User: The target is TsaE, a tRNA threonylcarbamoyladenosine biosynthesis protein from Bacteroidota, and the design is a 94-residue minibinder.

Target: MERKTTPVREELTAKTIEDLDEVVRRLIAFANGRRKMVFTGEIGAGKTTFIQRFCRHLGVREPVVSPTFSLVNEYLFLDENGKENLVHHLDLYRLKSEEEAIHIGIEEYLYDPWYCLIEWPEIIENLLPEEVVRINFEVEPDSGRKIIFL

Starting binder: MSYKVVRAGNIYLVKLKPDNPEEYTDEYLEYLRRISTFDELPEEIKEALLDLFEKVGREPEDLEEIKVYPPPYDGNLKFDENSRIYVRLKFRER

A model of the two together, with the target as the first chain:
């Protein structure tokens, strides 16, 4: 049996919103142009809050809310050239199977050129682009967060 | 060229691992993105997909749609041995 391991590439701590904004900046640098990102961690670990800060940093002006019931929310922002870009925000917590994901056309979000920020990605592991950026959230005893780029 | 595949009904999502990733220039990747028919495919991708067709009992004439997705890169990220080519195949219903 083969075991696939990925070494930890960057580890940060955050206790305040200002800390999260710095983590966003570091994530963008770490991603180096990759736009497909998956977020893991327990309920309440701060994934949606971080995604809100991430979208705000990109220039999204709309309120960013978890798409737990809708599966997908989409947001617009303008890049430095004034061109429209999209962010797909997915929450797969309620998804029942990989086959269900394919039937709703999830590949359109996973494989297009836009940002795709995915909460609860585990059920679609086999569908994820190999280049996907992985971000894990751990709650620390003092209510701070450890945020790990993989 | 090796591949992994996930199926839902008449749709197959294929993750291709190129044997020689160093040959995948930005121009070549953009060419792949424009492909809309089986006959347009480079020989190595054709061979991999024909192997899949044989295993699932299908023919290229059964395809309703094909779309090729190079990795969704932004910036200076280089295509390398960790990169994959993604293909969506939709067959006509039997």
């Amino acid at each position: 049996m083969e075991r696939k391991t990925t070494p930890v590439r960057e580890e940060l701590t955050a206790k305040t919103i200002e800390d999260l904004d710095e983590v966003v900046r570091r994530l963008i640098a770490f991603a180096n142009g990759r736009r497909k990102m998956v977020f893991t961690g327990e309920i309440g670990a701060g994934k949606t809050t971080f995604i809100q800060r991430f979208c705000r940093h990109l220039g999204v002006r709309e309120p960013v809310v978890s798409p737990t019931f809708s599966l997908v929310n989409e947001y617009l922002f303008l890049d430095e050239n004034g061109k429209e870009n999209l962010v797909h925000h997915l929450d797969l917590y309620r998804l029942k199977s990989e086959e269900e994901a394919i039937h709703i056309g999830i590949e359109e979000y996973l494989y297009d050129p836009w940002y795709c920020l995915i909460e609860w990605p585990e059920i679609i592991e086999n569908l994820l682009p190999e280049e996907v950026v992985r971000i894990n959230f751990e709650v620390e005893p003092d209510s701070g967060r450890k945020i790990i780029f993989l | 060229m090796s591949y992994k595949v996930v199926r839902a009904g008449n749709i197959y999502l294929v993750k291709l691992k190129p044997d020689n990733p160093e040959e995948y220039t930005d121009e070549y990747l953009e060419y792949l993105r424009r492909i809309s028919t089986f006959d347009e495919l480079p020989e190595e991708i054709k061979e991999a997909l024909l192997d899949l067709f044989e295993k699932v009992g299908r023919e290229p004439e059964d395809l309703e749609e094909i779309k090729v997705y190079p990795p969704p890169y932004d910036g200076n990220l280089k295509f390398d041995e960790n990169s994959r080519i993604y293909v969506r195949l939709k067959f006509r219903e039997r």

What is the site like?

Advisor: It combines acidic helical residues, including E98 and E107, with hydrophobic I102 and L127 and loops around R34, Y111 and E130. Structures and outcomes here are computed rather than measured, each effect reflecting how a model scores the interface.

User: Trial 1 makes binder mutations L13->Q, K15->L, L77->H and Y86->V. On the target, L13 touches I102 and E107, K15 engages L128 and E130, L77 meets R34, and Y86 contacts Y111 and P129 through E131. What happens?

Advisor: The variant is expected to be a much weaker binder, with no reliable placement. Losing K15's salt bridge and Y86's hydrogen bonds may contribute.

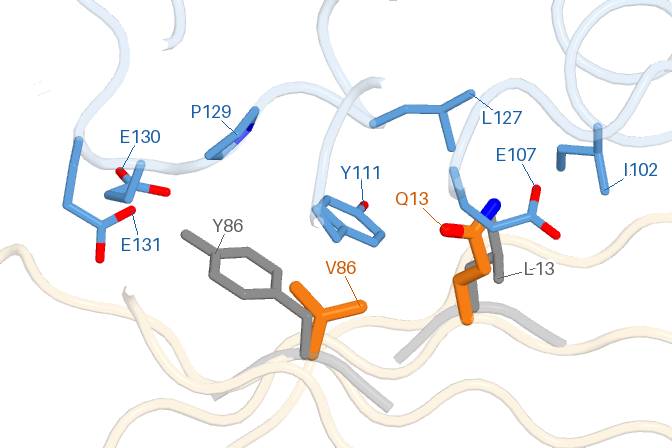
L13->Q and Y86->V are overlaid on the earlier pose near target I102 and Y111, with old side chains gray, new ones orange and target residues blue. The close-ups each come from a single predicted structure, whose polar contacts are dashed; the text follows the consensus of the predictions, so the two can differ.

User: Trial 2 makes Y73->E, L77->E, N82->Y and Y86->F. Binder Y73 and N82 graze target E131, N82 also brushes E130, and L77 and Y86 sit as before.

Advisor: This is inferior by the score, and its pose is uncertain. Phenylalanine lacks tyrosine's hydrogen-bonding hydroxyl, though the other mutations could matter as much.

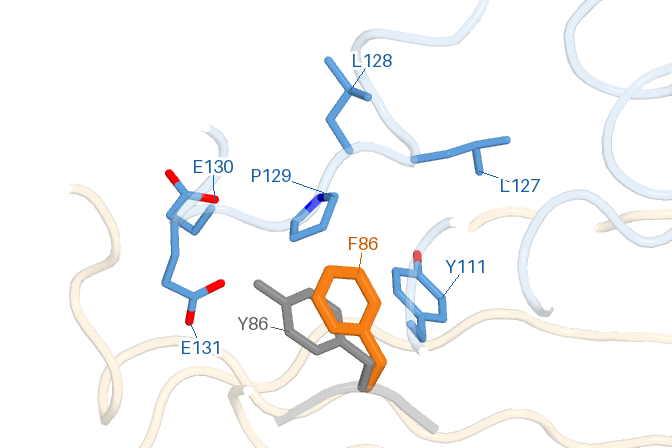
Y86->F is overlaid on the earlier pose near target Y111 and E131.

User: Trial 3 combines V6->W, K15->Y, P71->R and S83->K. Binder V6 nestles among target E98, I102, N126 and L127, and K15 pairs with E130. P71 rests on E131, which S83 grazes.

Advisor: The set is predicted to destabilize the complex greatly. No dependable pose emerges; perhaps tryptophan crowds the site while tyrosine forfeits the salt bridge.

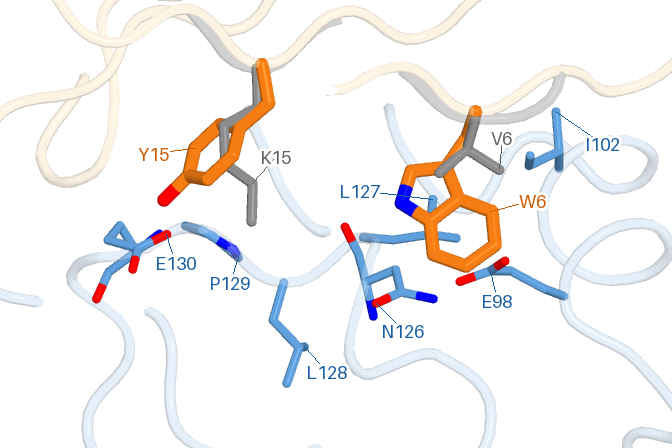
V6->W and K15->Y are overlaid on the earlier pose near target I102 and E130.

User: What about Y73->P and L77->F in trial 4? The original residues skim target E131 and lean on R34, respectively.

Advisor: The pair is computed to be unfavorable. Without a trustworthy pose, the contacts offer no explanation.

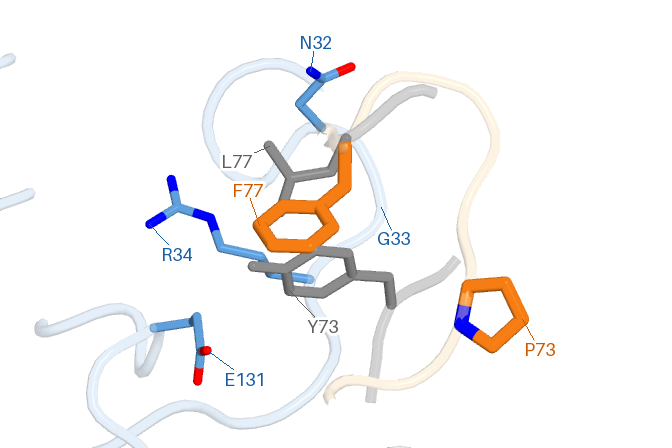
L77->F and Y73->P are overlaid on the earlier pose near target R34 and E131.

User: Trial 5 makes L63->I, P70->V, P72->I and D80->N. Only binder P72 has a steady contact, with target P113.

Advisor: A weaker binder is expected, its placement unresolved. Removing two prolines might loosen this stretch of backbone.

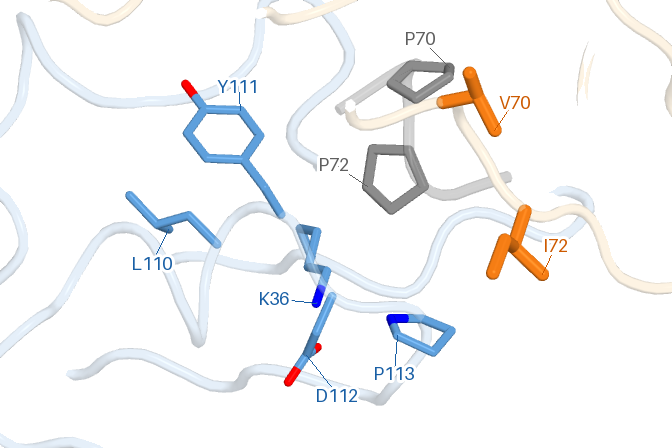
P72->I and P70->V appear with target Y111 and P113.

User: Trial 6 pairs V6->Y, in the target's I102 and L127 patch, with P71->K, beside target E131.

Advisor: By the score it is inferior, with no settled pose. As in trial 3, a large aromatic at 6 accompanies a positive charge at 71, so either could be responsible.

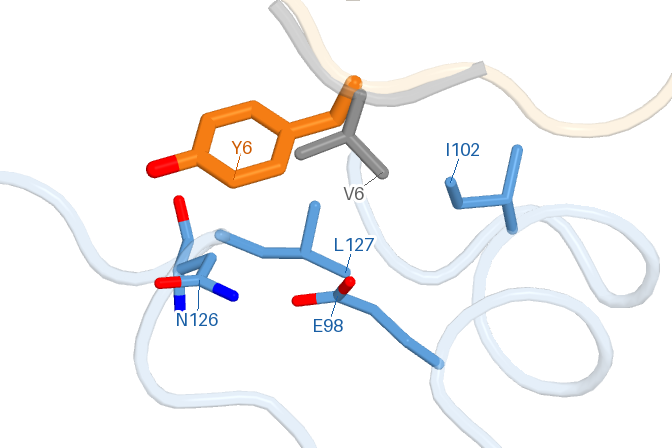
V6->Y is overlaid on the earlier pose near target I102 and L127.

User: Trial 7 makes D74->Q and R88->P. Binder D74 touches target G33 and forms a salt bridge with R35, while R88 forms one with E107.

Advisor: These mutations are predicted to destabilize the complex. The pose is doubtful, plausibly because both charge pairs disappear and proline suits strands poorly.

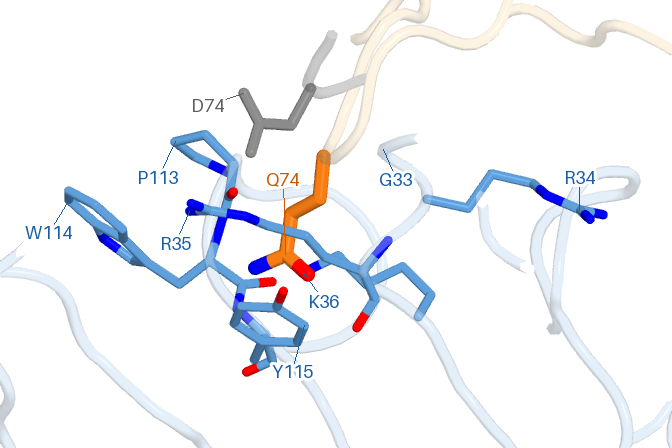
D74->Q is overlaid on the earlier pose near target G33 and R35.

User: Trial 8 makes P71->M and Y73->N. Both old residues contact target E131, the tyrosine only faintly.

Advisor: The pair is computed to be favorable and becomes the running best. The pose shifts, and binder K15 loses its hydrogen bond to target L128. M71 lies against target K36, Y111 and P129, while N73 hydrogen-bonds to Y111's backbone and touches D112 and P113. A flexible hydrophobic chain and a short amide seem to suit this surface, though their contributions are inseparable.

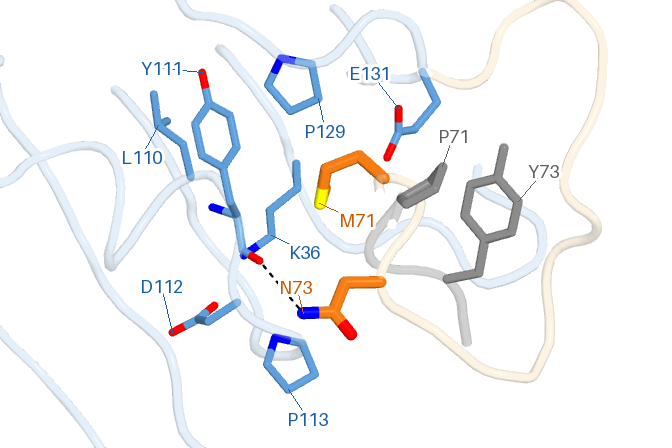
P71->M and Y73->N appear with target K36, Y111, P113 and P129.

User: Trial 9 adds A8->Q and E81->Y to that design. Binder A8 sits against target E99, I102 and H103, and E81 touches target R3.

Advisor: The result is far inferior by the score, with no credible pose. Glutamine may not fit alanine's space, and tyrosine removes a negative charge near R3.

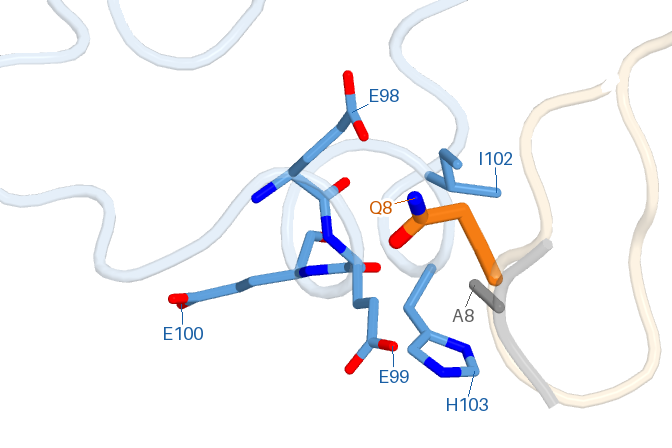
A8->Q is overlaid on the earlier pose near target E99, I102 and H103.

User: Trial 10 makes N82->K and Y86->M. Binder N82 brushes target T5 and E130, and Y86 now rests on Y111 alone.

Advisor: It is expected to be a far weaker binder, and cannot be placed confidently. Methionine may be a poor substitute for ring-to-ring packing.

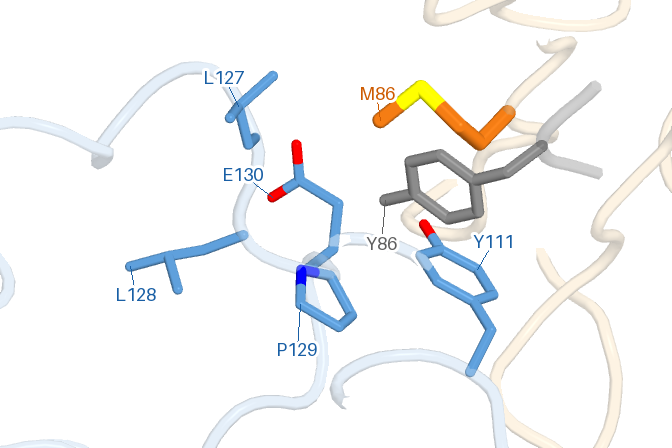
Y86->M appears with target Y111 and P129.

User: Trial 11 makes V6->H and E54->R. Binder V6 touches target E98, I102 and L127, while helical E54 has no lasting contact.

Advisor: This is predicted to stabilize the complex greatly, and becomes the running best. H6 hydrogen-bonds to target E98 and lies against N126 and L127, while R54 stays off the interface. Histidine, smaller than tryptophan or tyrosine, may fit while adding a polar link. R54 could also help by making the binder less negative toward an acidic site.

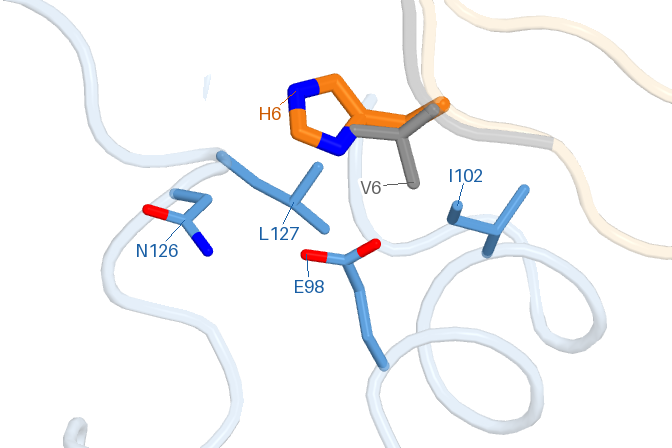
V6->H appears with target E98, N126 and L127.

User: Trial 12 makes A8->G and I11->A. Both binder residues cover target I102, and A8 also meets E99.

Advisor: The pair is computed to be strongly unfavorable, leaving the pose undetermined. Trimming both side chains probably sacrifices hydrophobic packing on I102.

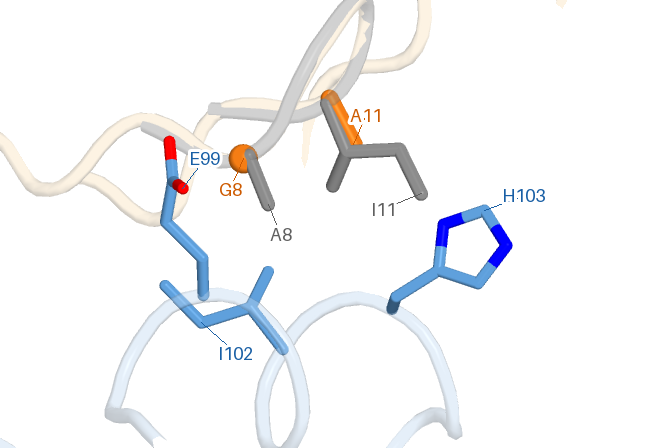
A8->G and I11->A are overlaid on the earlier pose near target I102.

User: Trial 13 makes Y28->L, T37->S, I66->L and D74->N. The first three have no persistent target contact, and D74 now only skims target G33, R34, R35 and P113.

Advisor: Superior by the score, this becomes the running best. N74 hydrogen-bonds to target G33's backbone, while the other three remain off the interface. With the R35 salt bridge already gone, an amide that can donate a hydrogen bond may serve better than aspartate, although indirect effects from the others are possible.

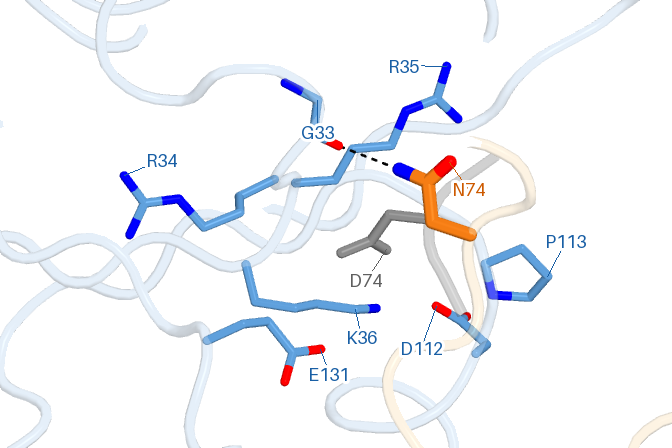
D74->N appears with target G33, R34 and R35.

User: Trial 14 makes K15->G and R84->L. Binder K15 forms a salt bridge with target E130, and R84 lies against that same glutamate.

Advisor: A much weaker binder is expected, with no firm pose. Removing both positive charges beside E130 is a likely cause.

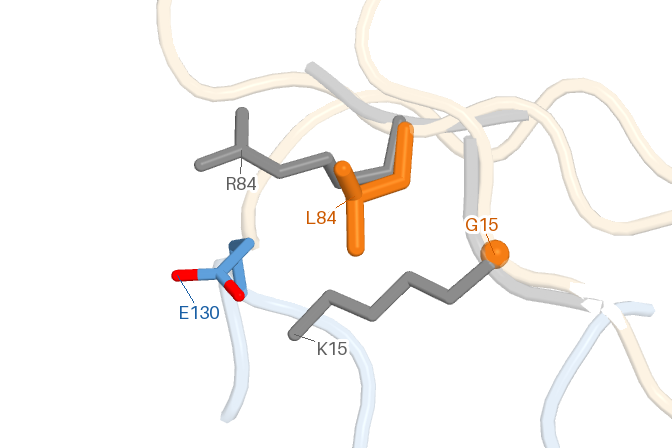
K15->G and R84->L are overlaid on the earlier pose near target E130.

User: Trial 15 makes K15->R and R84->L, replacing the same two partners of target E130.

Advisor: This is predicted to destabilize the complex sharply. R15 hydrogen-bonds to the backbones of target N126 and L128 instead of pairing with E130, which L84 still touches. The pose shifts: binder P72 and N73 gain contacts, but H6 loses packing on E98, and M71 on Y111 and P129. Keeping a positive charge at 15 appears insufficient, though R84->L is never tested alone.

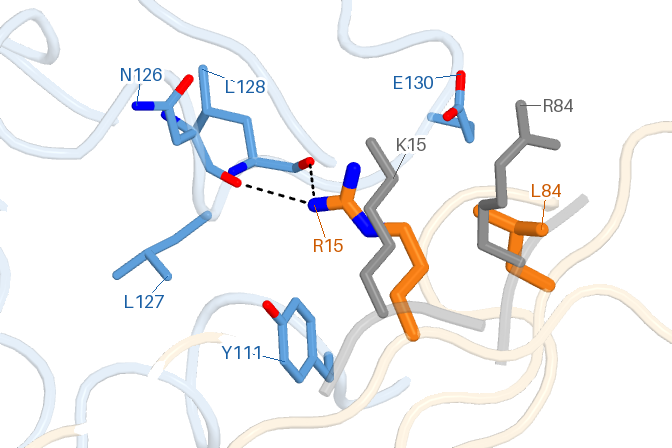
K15->R and R84->L appear with target N126, L128 and E130.

User: Which design is best overall?

Advisor: Trial 13's, carrying the mutations from trials 8, 11 and 13. It is far superior to the start by the score, with a confidently predicted interface.

Final binder: MSYKVHRAGNIYLVKLKPDNPEEYTDELLEYLRRISSFDELPEEIKEALLDLFRKVGREPEDLEELKVYPMPNNGNLKFDENSRIYVRLKFRER

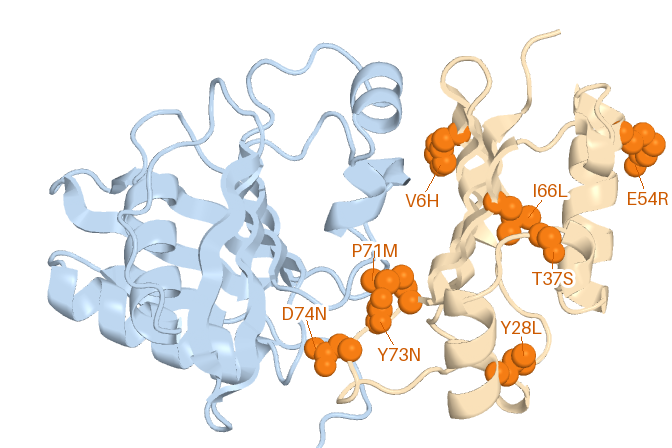
The final complex shows the target pale blue, the binder pale orange and side chains differing from the start as orange spheres.

User: What does this target want from a binder?

Advisor: The predictions favor a compact hydrogen-bonding ring at binder position 6 for target E98, with small A8 and hydrophobic I11 covering I102. They favor keeping binder K15 and R84 beside target E130, and L13 and R88 against E107. Around target Y111, they favor aromatic Y69 and Y86 and flexible, hydrophobic M71. Short amides at 73 and 74 reach the target's backbone at Y111 and G33, while binder L77 rests on R34.

Because mutations come in groups, the cautions are tentative. The predictions disfavor larger aromatics at 6, positive charges at 71, resizing A8, trimming I11, proline at 88, and replacing K15, L77, R84 or Y86.